# Side-chain recognition between a nanobody and primosomal replication protein N

The target was primosomal replication protein N: MNRLELVACIAERDALRYTPAGIPIVAVKLQHESEQSEAGMQRQVFLDISAIAAGTIAGRLNGAELGKPYRFSGFLARKNRNSKSLVLHIVDFD

The starting nanobody, numbered sequentially along its chain, was: QVQLQESGGGLVQAGGSLRLSCAASGNTSDLYLMGWYRQAPGKEREFVAAIYKSGRSFYADSVKGRFTISRDNAKNTVYLQMNSLKPEDTAVYYCASGNPTYWGQGTQVTVSS

The two are predicted to dock like this:
């Protein structure tokens, strides 16, 4: 299982682009803050994560409102084969 | 369970200002992300502003530079300072917590030209 759900705001959004096959792609920076319980202690969480959407979801993400809280769902992957950086591949949001 | 109570709405002339307040009570873990939304007659509810417990805030493009969201964590109260009001800002304003999970009852803001 590789599934992540995250409530976040879109801080930055790149311009919509297309692959050579015509598939729309949108990249964003997501910002999340929360308080989490870990080992019986409360922990403040600050998270900035790169995310990407392709296809129909990219069209929706391109129209999404910056700063508005959304619930994102998707999976984590490396940015590319040689990167240690992670990116969230957005499958849906609401 | 969270309870949200808005106040501060009213009638104001275009160019004027209002300050909305939202008093929150209940389970504080659900108050980490707070926001304001609005709904004009015949339109869908739309996002206005959001604020994290840290004070980091976000705004809809339509209100940037005119509205300021803030919070007092000791009082569990969130504020919306609305300046340079326009007739298009006329709506019921709702306080919300989460994405959103809980809603207040709303407060009417009417901006006359």
């Amino acid at each position: 299982m590789n599934r992540l759900e995250l409530v976040a705001c879109i801080a930055e959004r790149d311009a919509l682009r297309y692959t050579p096959a015509g598939i729309p792609i949108v990249a964003v920076k997501l910002q999340h803050e929360s308080e989490q319980s870990e080992a019986g202690m409360q922990r403040q969480v600050f998270l900035d994560i790169s995310a990407i959407a392709a296809g129909t979801i990219a069209g929706r993400l391109n129209g999404a409102e910056l700063g508005k809280p959304y619930r994102f769902s998707g999976f984590l992957a490396r940015k590319n084969r040689n990167s240690k950086s992670l990116v969230l591949h957005i499958v849906d949001f609401d | 369970q969270v309870q949200l109570q808005e106040s501060g709405g009213g009638l104001v002339q275009a160019g004027g200002s209002l300050r909305l307040s939202c008093a929150a009570s209940g389970n504080t873990s659900d108050l980490y992300l707070m926001g304001w939304y609005r709904q004009a007659p015949g339109k869908e509810r739309e996002f206005v502003a959001a604020i994290y417990k840290s004070g980091r805030s976000f705004y809809a493009d339509s209100v940037k530079g005119r509205f300021t969201i803030s919070r007092d964590n000791a009082k569990n109260t969130v504020y919306l300072q609305m300046n340079s009001l326009k007739p298009e800002d006329t709506a019921v304003y709702y306080c919300a917590s989460g994405n959103p999970t809980y809603w207040g009852q709303g407060t009417q803001v009417t901006v006359s030209s």

All structures and effects on binding described here were inferred by computation, and none was measured.

## CDR2, CDR1 and the target strand around E33

The first variant carried Y52N in CDR2, and the predicted effect was strongly negative. Y52 had rested against target H32 and E33 and hydrogen-bonded to the backbone of target Q31. With asparagine, no reliable binding pose emerged, suggesting that a short amide could not replace the ring's broad surface.

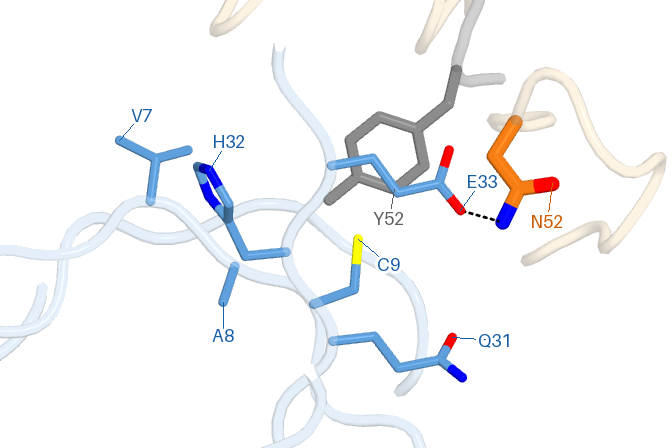
Y52N beside target V7, A8, C9 and Q31 to E33, with the old side chain gray, the new one orange and target residues blue. Dashes in these pictures mark polar contacts in a single prediction; the discussion ignores those that don't recur across predictions.

R56G, also in CDR2, was expected to give a much weaker binder. The arginine had lain along target Q31 and E33, with a hydrogen bond to Q31 and a salt bridge to D48. Glycine could supply none of these and may also have loosened the loop; the variant's placement was uncertain.

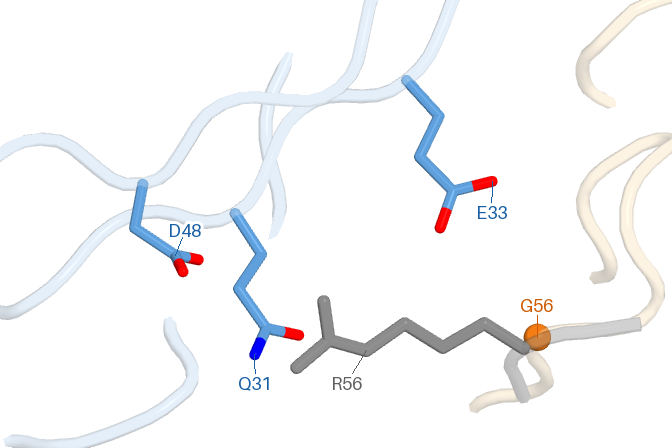
R56G with target Q31, E33 and D48.

For the nearby swap S54T, the predicted effect was sharply negative. S54 had formed a hydrogen bond to target E33. Threonine retained a hydroxyl, yet the complex could not be modelled with confidence. Its extra methyl group may have disturbed the local geometry.

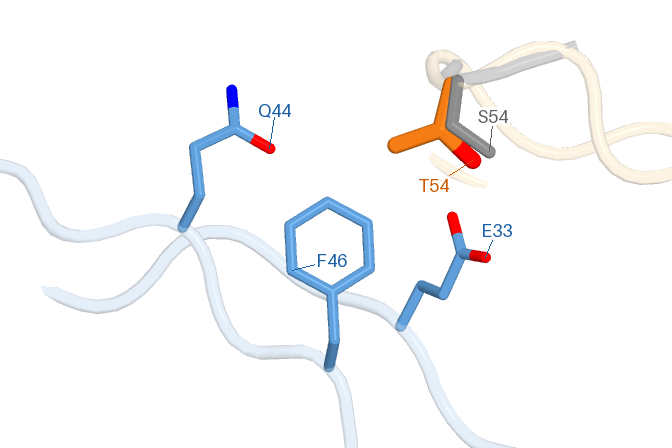
S54T laid onto the parent's pose, near target E33, Q44 and F46.

In CDR1, Y32W was expected to make a far weaker binder. Y32 had covered target E33, S34 and E35 and hydrogen-bonded to Q44. The tryptophan variant had no convincing pose, perhaps because its double ring was too bulky for this site.

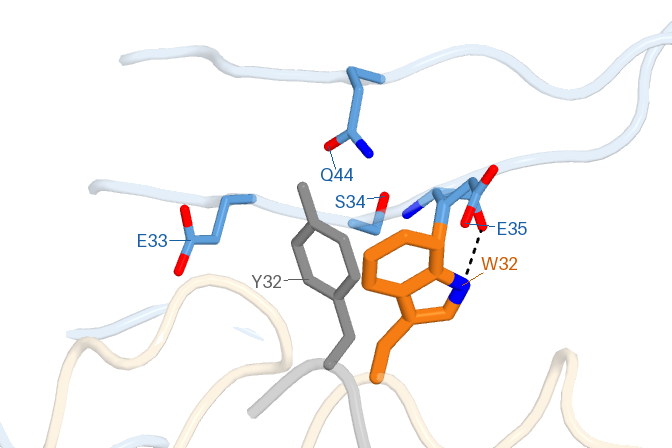
Y32W beside target E33, S34, E35 and Q44.

S54R/N99F changed CDR2 and CDR3 together, with a strongly negative predicted effect. Large side chains replaced the serine bonded to target E33 and the asparagine resting on target V7 and Y70. No dependable pose remained, and either swap could have been responsible. The starting design was still the parent.

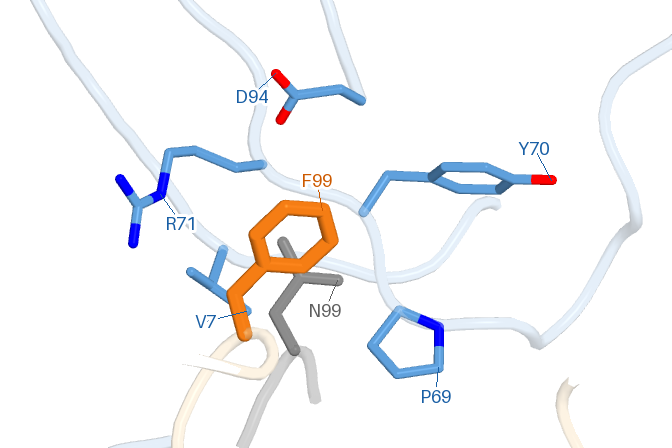
The N99F swap among target V7, P69, Y70, R71 and D94.

Y52F had a positive predicted effect, and this variant became the parent. Removing the hydroxyl cost the hydrogen bond to the backbone of target Q31, but the ring stayed against H32 and E33 and gained contact with C9. A partly buried hydroxyl must repay the cost of leaving water, and this one may not have done so.

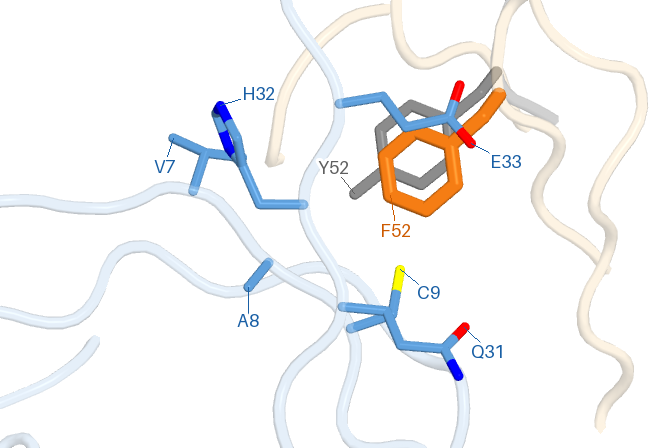
Y52F with target V7, A8, C9 and Q31 to E33.

From that parent, F52I was expected to yield a much weaker binder. The ring's fit against target C9, H32 and E33 gave way to an unresolved pose. Since isoleucine is also nonpolar, the site appeared to need the reach and flat face of an aromatic ring.

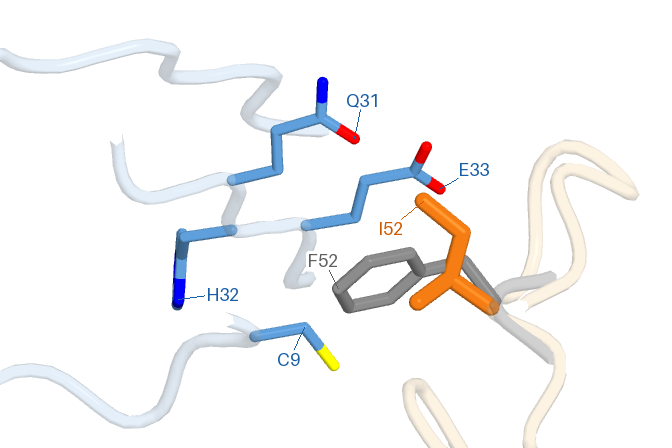
F52I laid onto the parent's pose, near target C9, Q31, H32 and E33.

The predicted effect of Y32F/F58A was heavily negative. In the parent, Y32 touched target S34 and E35, while F58 in CDR2 lay against target C9, Q31 and G67. The variant could not be placed reliably. Losing the F58 ring was the larger chemical change, but its share of the outcome was not isolated.

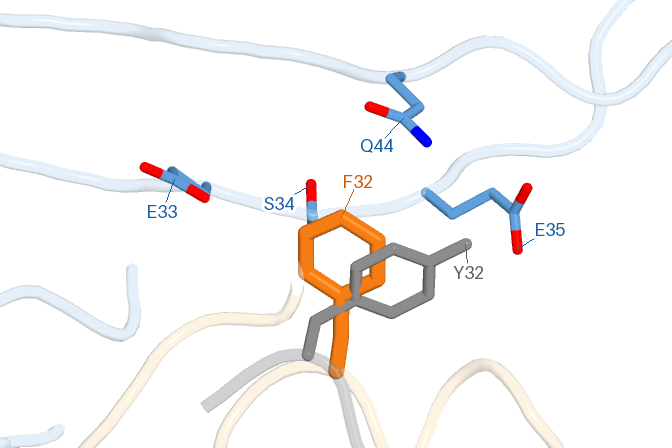
The Y32F swap beside target E33, S34, E35 and Q44.

## The flanks at target E35 and P69 to R71

T28S/N99A, in CDR1 and CDR3, was expected to give a stronger binder, and both swaps were carried forward. T28 had made no consistent contact, whereas S28 hydrogen-bonded to target E35. A99 gave up the asparagine's bond to the backbone of target D94, but kept its packing against V7, P69 and Y70 and added R71. Either smaller side chain, or both, could have accounted for the gain.

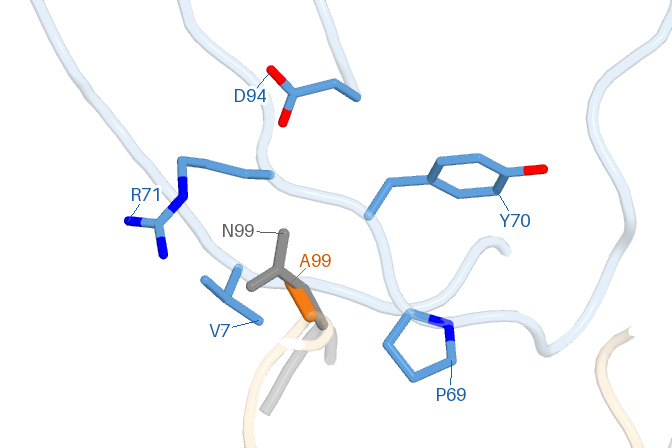
The N99A swap among target V7, P69, Y70, R71 and D94.

F52Y returned tyrosine to the new parent, and the predicted effect was strongly negative. The bond to the backbone of target Q31 reappeared, but packing against C9 and H32 disappeared. Elsewhere, binder Y32 gained a hydrogen bond to target E33, and binder K53 a salt bridge to E35. These apparently did not compensate for the losses, which included the binder's R56 bridge to target D48, its F58 contact with Q31 and its A99 contact with Y70.

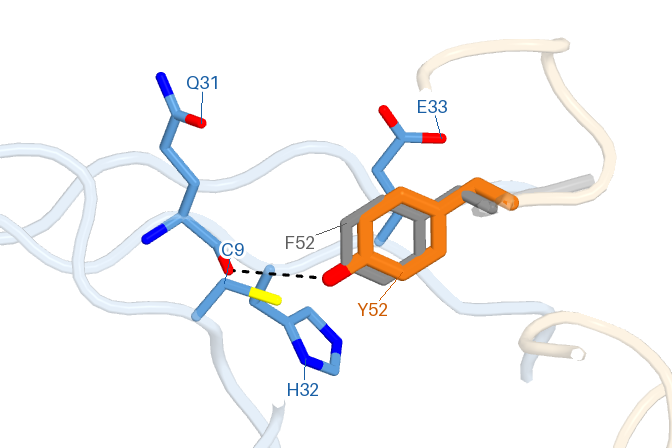
F52Y with target C9, Q31, H32 and E33.

With Y32V, the predicted effect was positive, and the variant took over as parent. Valine touched the same target residues as tyrosine, E33, S34 and E35. Meanwhile, binder K53 formed a salt bridge to target E35, and binder S54 added a backbone hydrogen bond to E33. The compact side chain may have let CDR2 settle closer to this acidic strand.

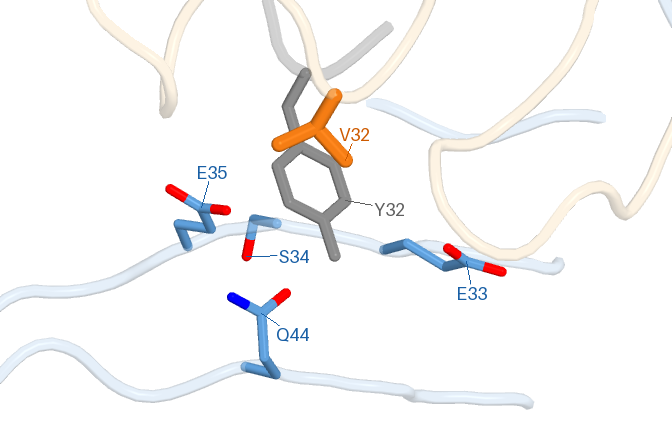
Y32V beside target E33, S34, E35 and Q44.

A far weaker binder was expected from A50L/T101Y. In the parent, A50 in CDR2 sat against target P69, and T101 in CDR3 only grazed target R71. Enlarging both left no trustworthy pose. Crowding at the rigid proline was plausible, although the tyrosine could also have contributed.

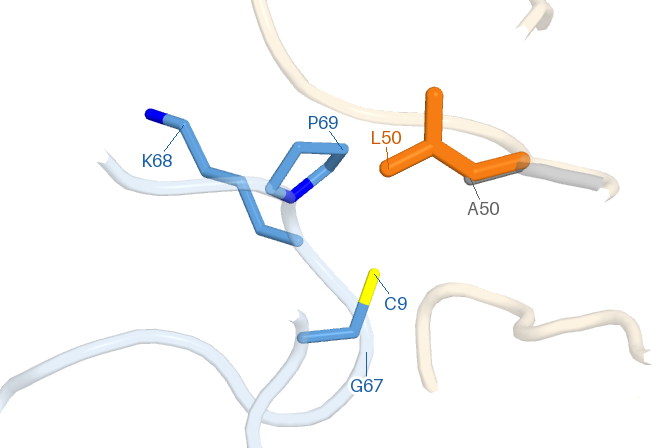
The A50L swap laid onto the parent's pose, near target C9, G67, K68 and P69.

V32Y/G98A had a negative predicted effect. Tyrosine still covered target E33 to E35, but the binder lost the K53 salt bridge and S54 backbone bond that had arrived with valine. In CDR3, G98 had brushed target P69, while A98 made no lasting contact. The pattern pointed toward position 32 without excluding a cost from the alanine.

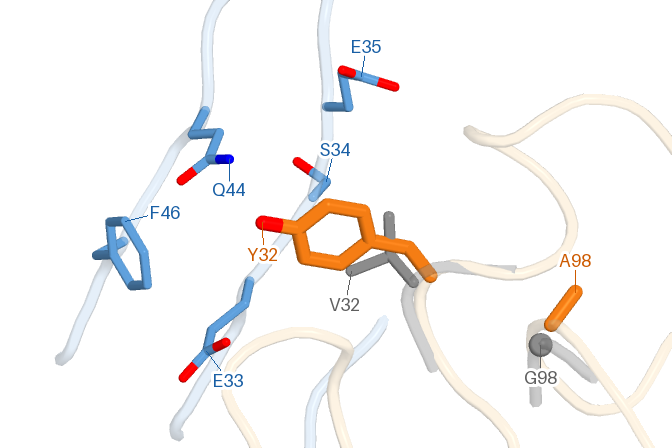
V32Y/G98A, with target E33, S34, E35, Q44 and F46.

For Y59W/P100Q, the predicted effect was roughly neutral, and the parent was retained. Either ring at CDR2 position 59 only skimmed target L66. In CDR3, Q100 bonded to the backbone of target P69 in place of the proline's backbone bond to R71. Binder A99 also lost its bond to R71, while binder L33 gained contact with target C9, so gains and losses may have cancelled.

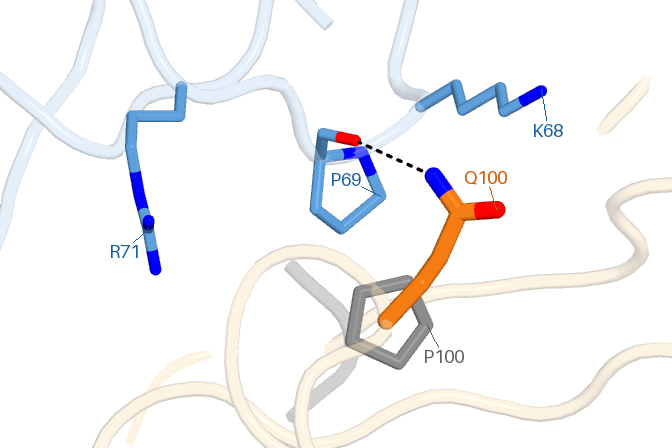
The P100Q swap with target K68, P69 and R71.

## Backbone contacts at target E33 and R71

V32F was expected to produce a weaker binder. Phenylalanine kept the contacts with target E33 to E35 and reached Q44 as well. However, the binder lost the K53 salt bridge to E35 and the backbone bonds from S54 to E33 and from A99 to R71. Because this ring had no hydroxyl, bulk seemed the likeliest drawback of aromatic residues here.

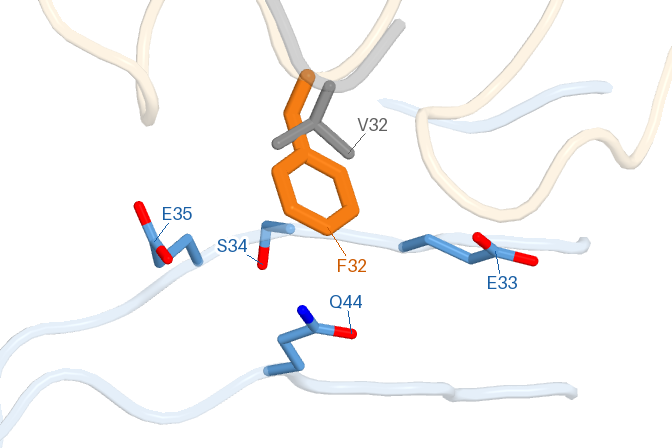
V32F beside target E33, S34, E35 and Q44.

F52Y, this time in the parent carrying V32, had a negative predicted effect. Tyrosine preserved the packing against target C9, Q31, H32 and E33 and added a bond to the Q31 backbone. Yet the backbone bonds from binder S54 to target E33, and from binder A99 and P100 to target R71, were lost. Accommodating the hydroxyl may have shifted the nanobody at the expense of other contacts.

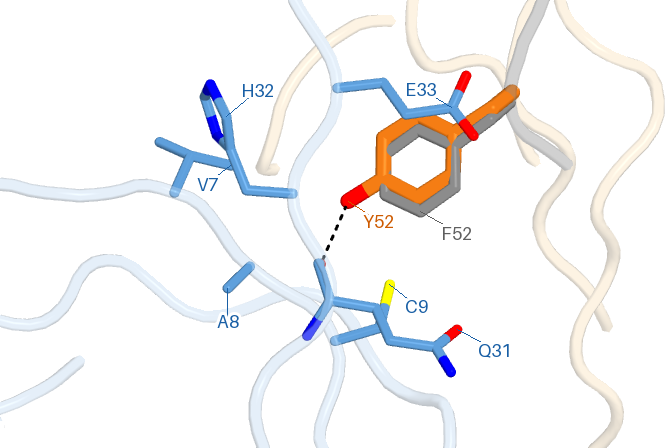
F52Y with target V7, A8, C9 and Q31 to E33.

The S54V/A99L variant was expected to be a much weaker binder. V54 kept the backbone bond to target E33 and packed against E33 and F46, but lacked the serine's side-chain bond. L99 touched the same residues as alanine while losing the backbone bond to target R71. Binder F52 gained contact with target F46, and binder K53 a backbone bond to E33, but the binder's R56 bridge to D48 and P100 bond to R71 were gone. The added contacts apparently could not repay these polar losses, though the two swaps were not tested separately.

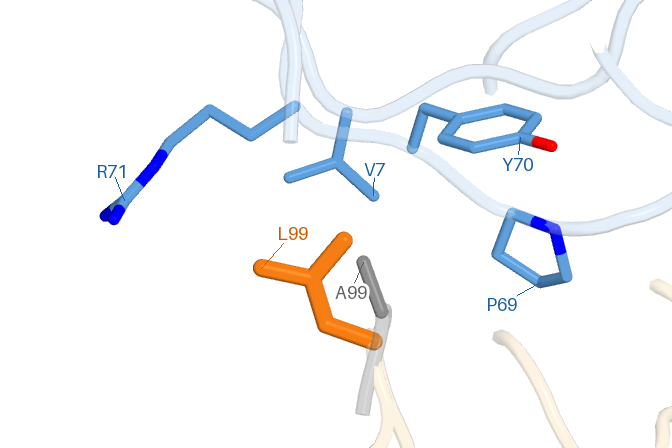
The A99L swap among target V7, P69, Y70 and R71.

## The whole interface

The best design carried T28S/Y32V/Y52F/N99A and was expected to be a far stronger binder than the starting nanobody. Its interface was modelled with confidence, and its sequence was: QVQLQESGGGLVQAGGSLRLSCAASGNSSDLVLMGWYRQAPGKEREFVAAIFKSGRSFYADSVKGRFTISRDNAKNTVYLQMNSLKPEDTAVYYCASGAPTYWGQGTQVTVSS

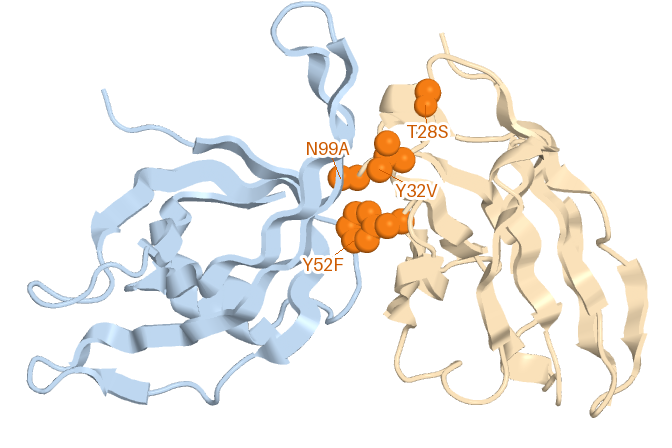
The final complex, with the target pale blue, the binder pale orange and the side chains that differ from the start as orange spheres.

The predictions favored an aromatic core in CDR2, with binder F52 and F58 against target C9 and Q31. Position 52 did best with phenylalanine, ahead of tyrosine, asparagine and isoleucine. Around this core, the target's acidic residues were met by basic side chains and small hydroxyl-bearing ones: binder R56 paired with E33 and D48, binder S54 with E33, and binder K53 and S28 with E35. Binder L33, A50 and framework F47 covered target P69.

On the flanks, the predictions favored compact side chains, with valine at binder position 32 and alanine at 99, although the latter's benefit was seen only together with S28. They argued against rings at 32, removal of R56 and replacement of S54, and, from paired swaps alone, against added bulk at 50 or 99. An extra local contact was generally a poor trade when it cost salt bridges or backbone hydrogen bonds elsewhere.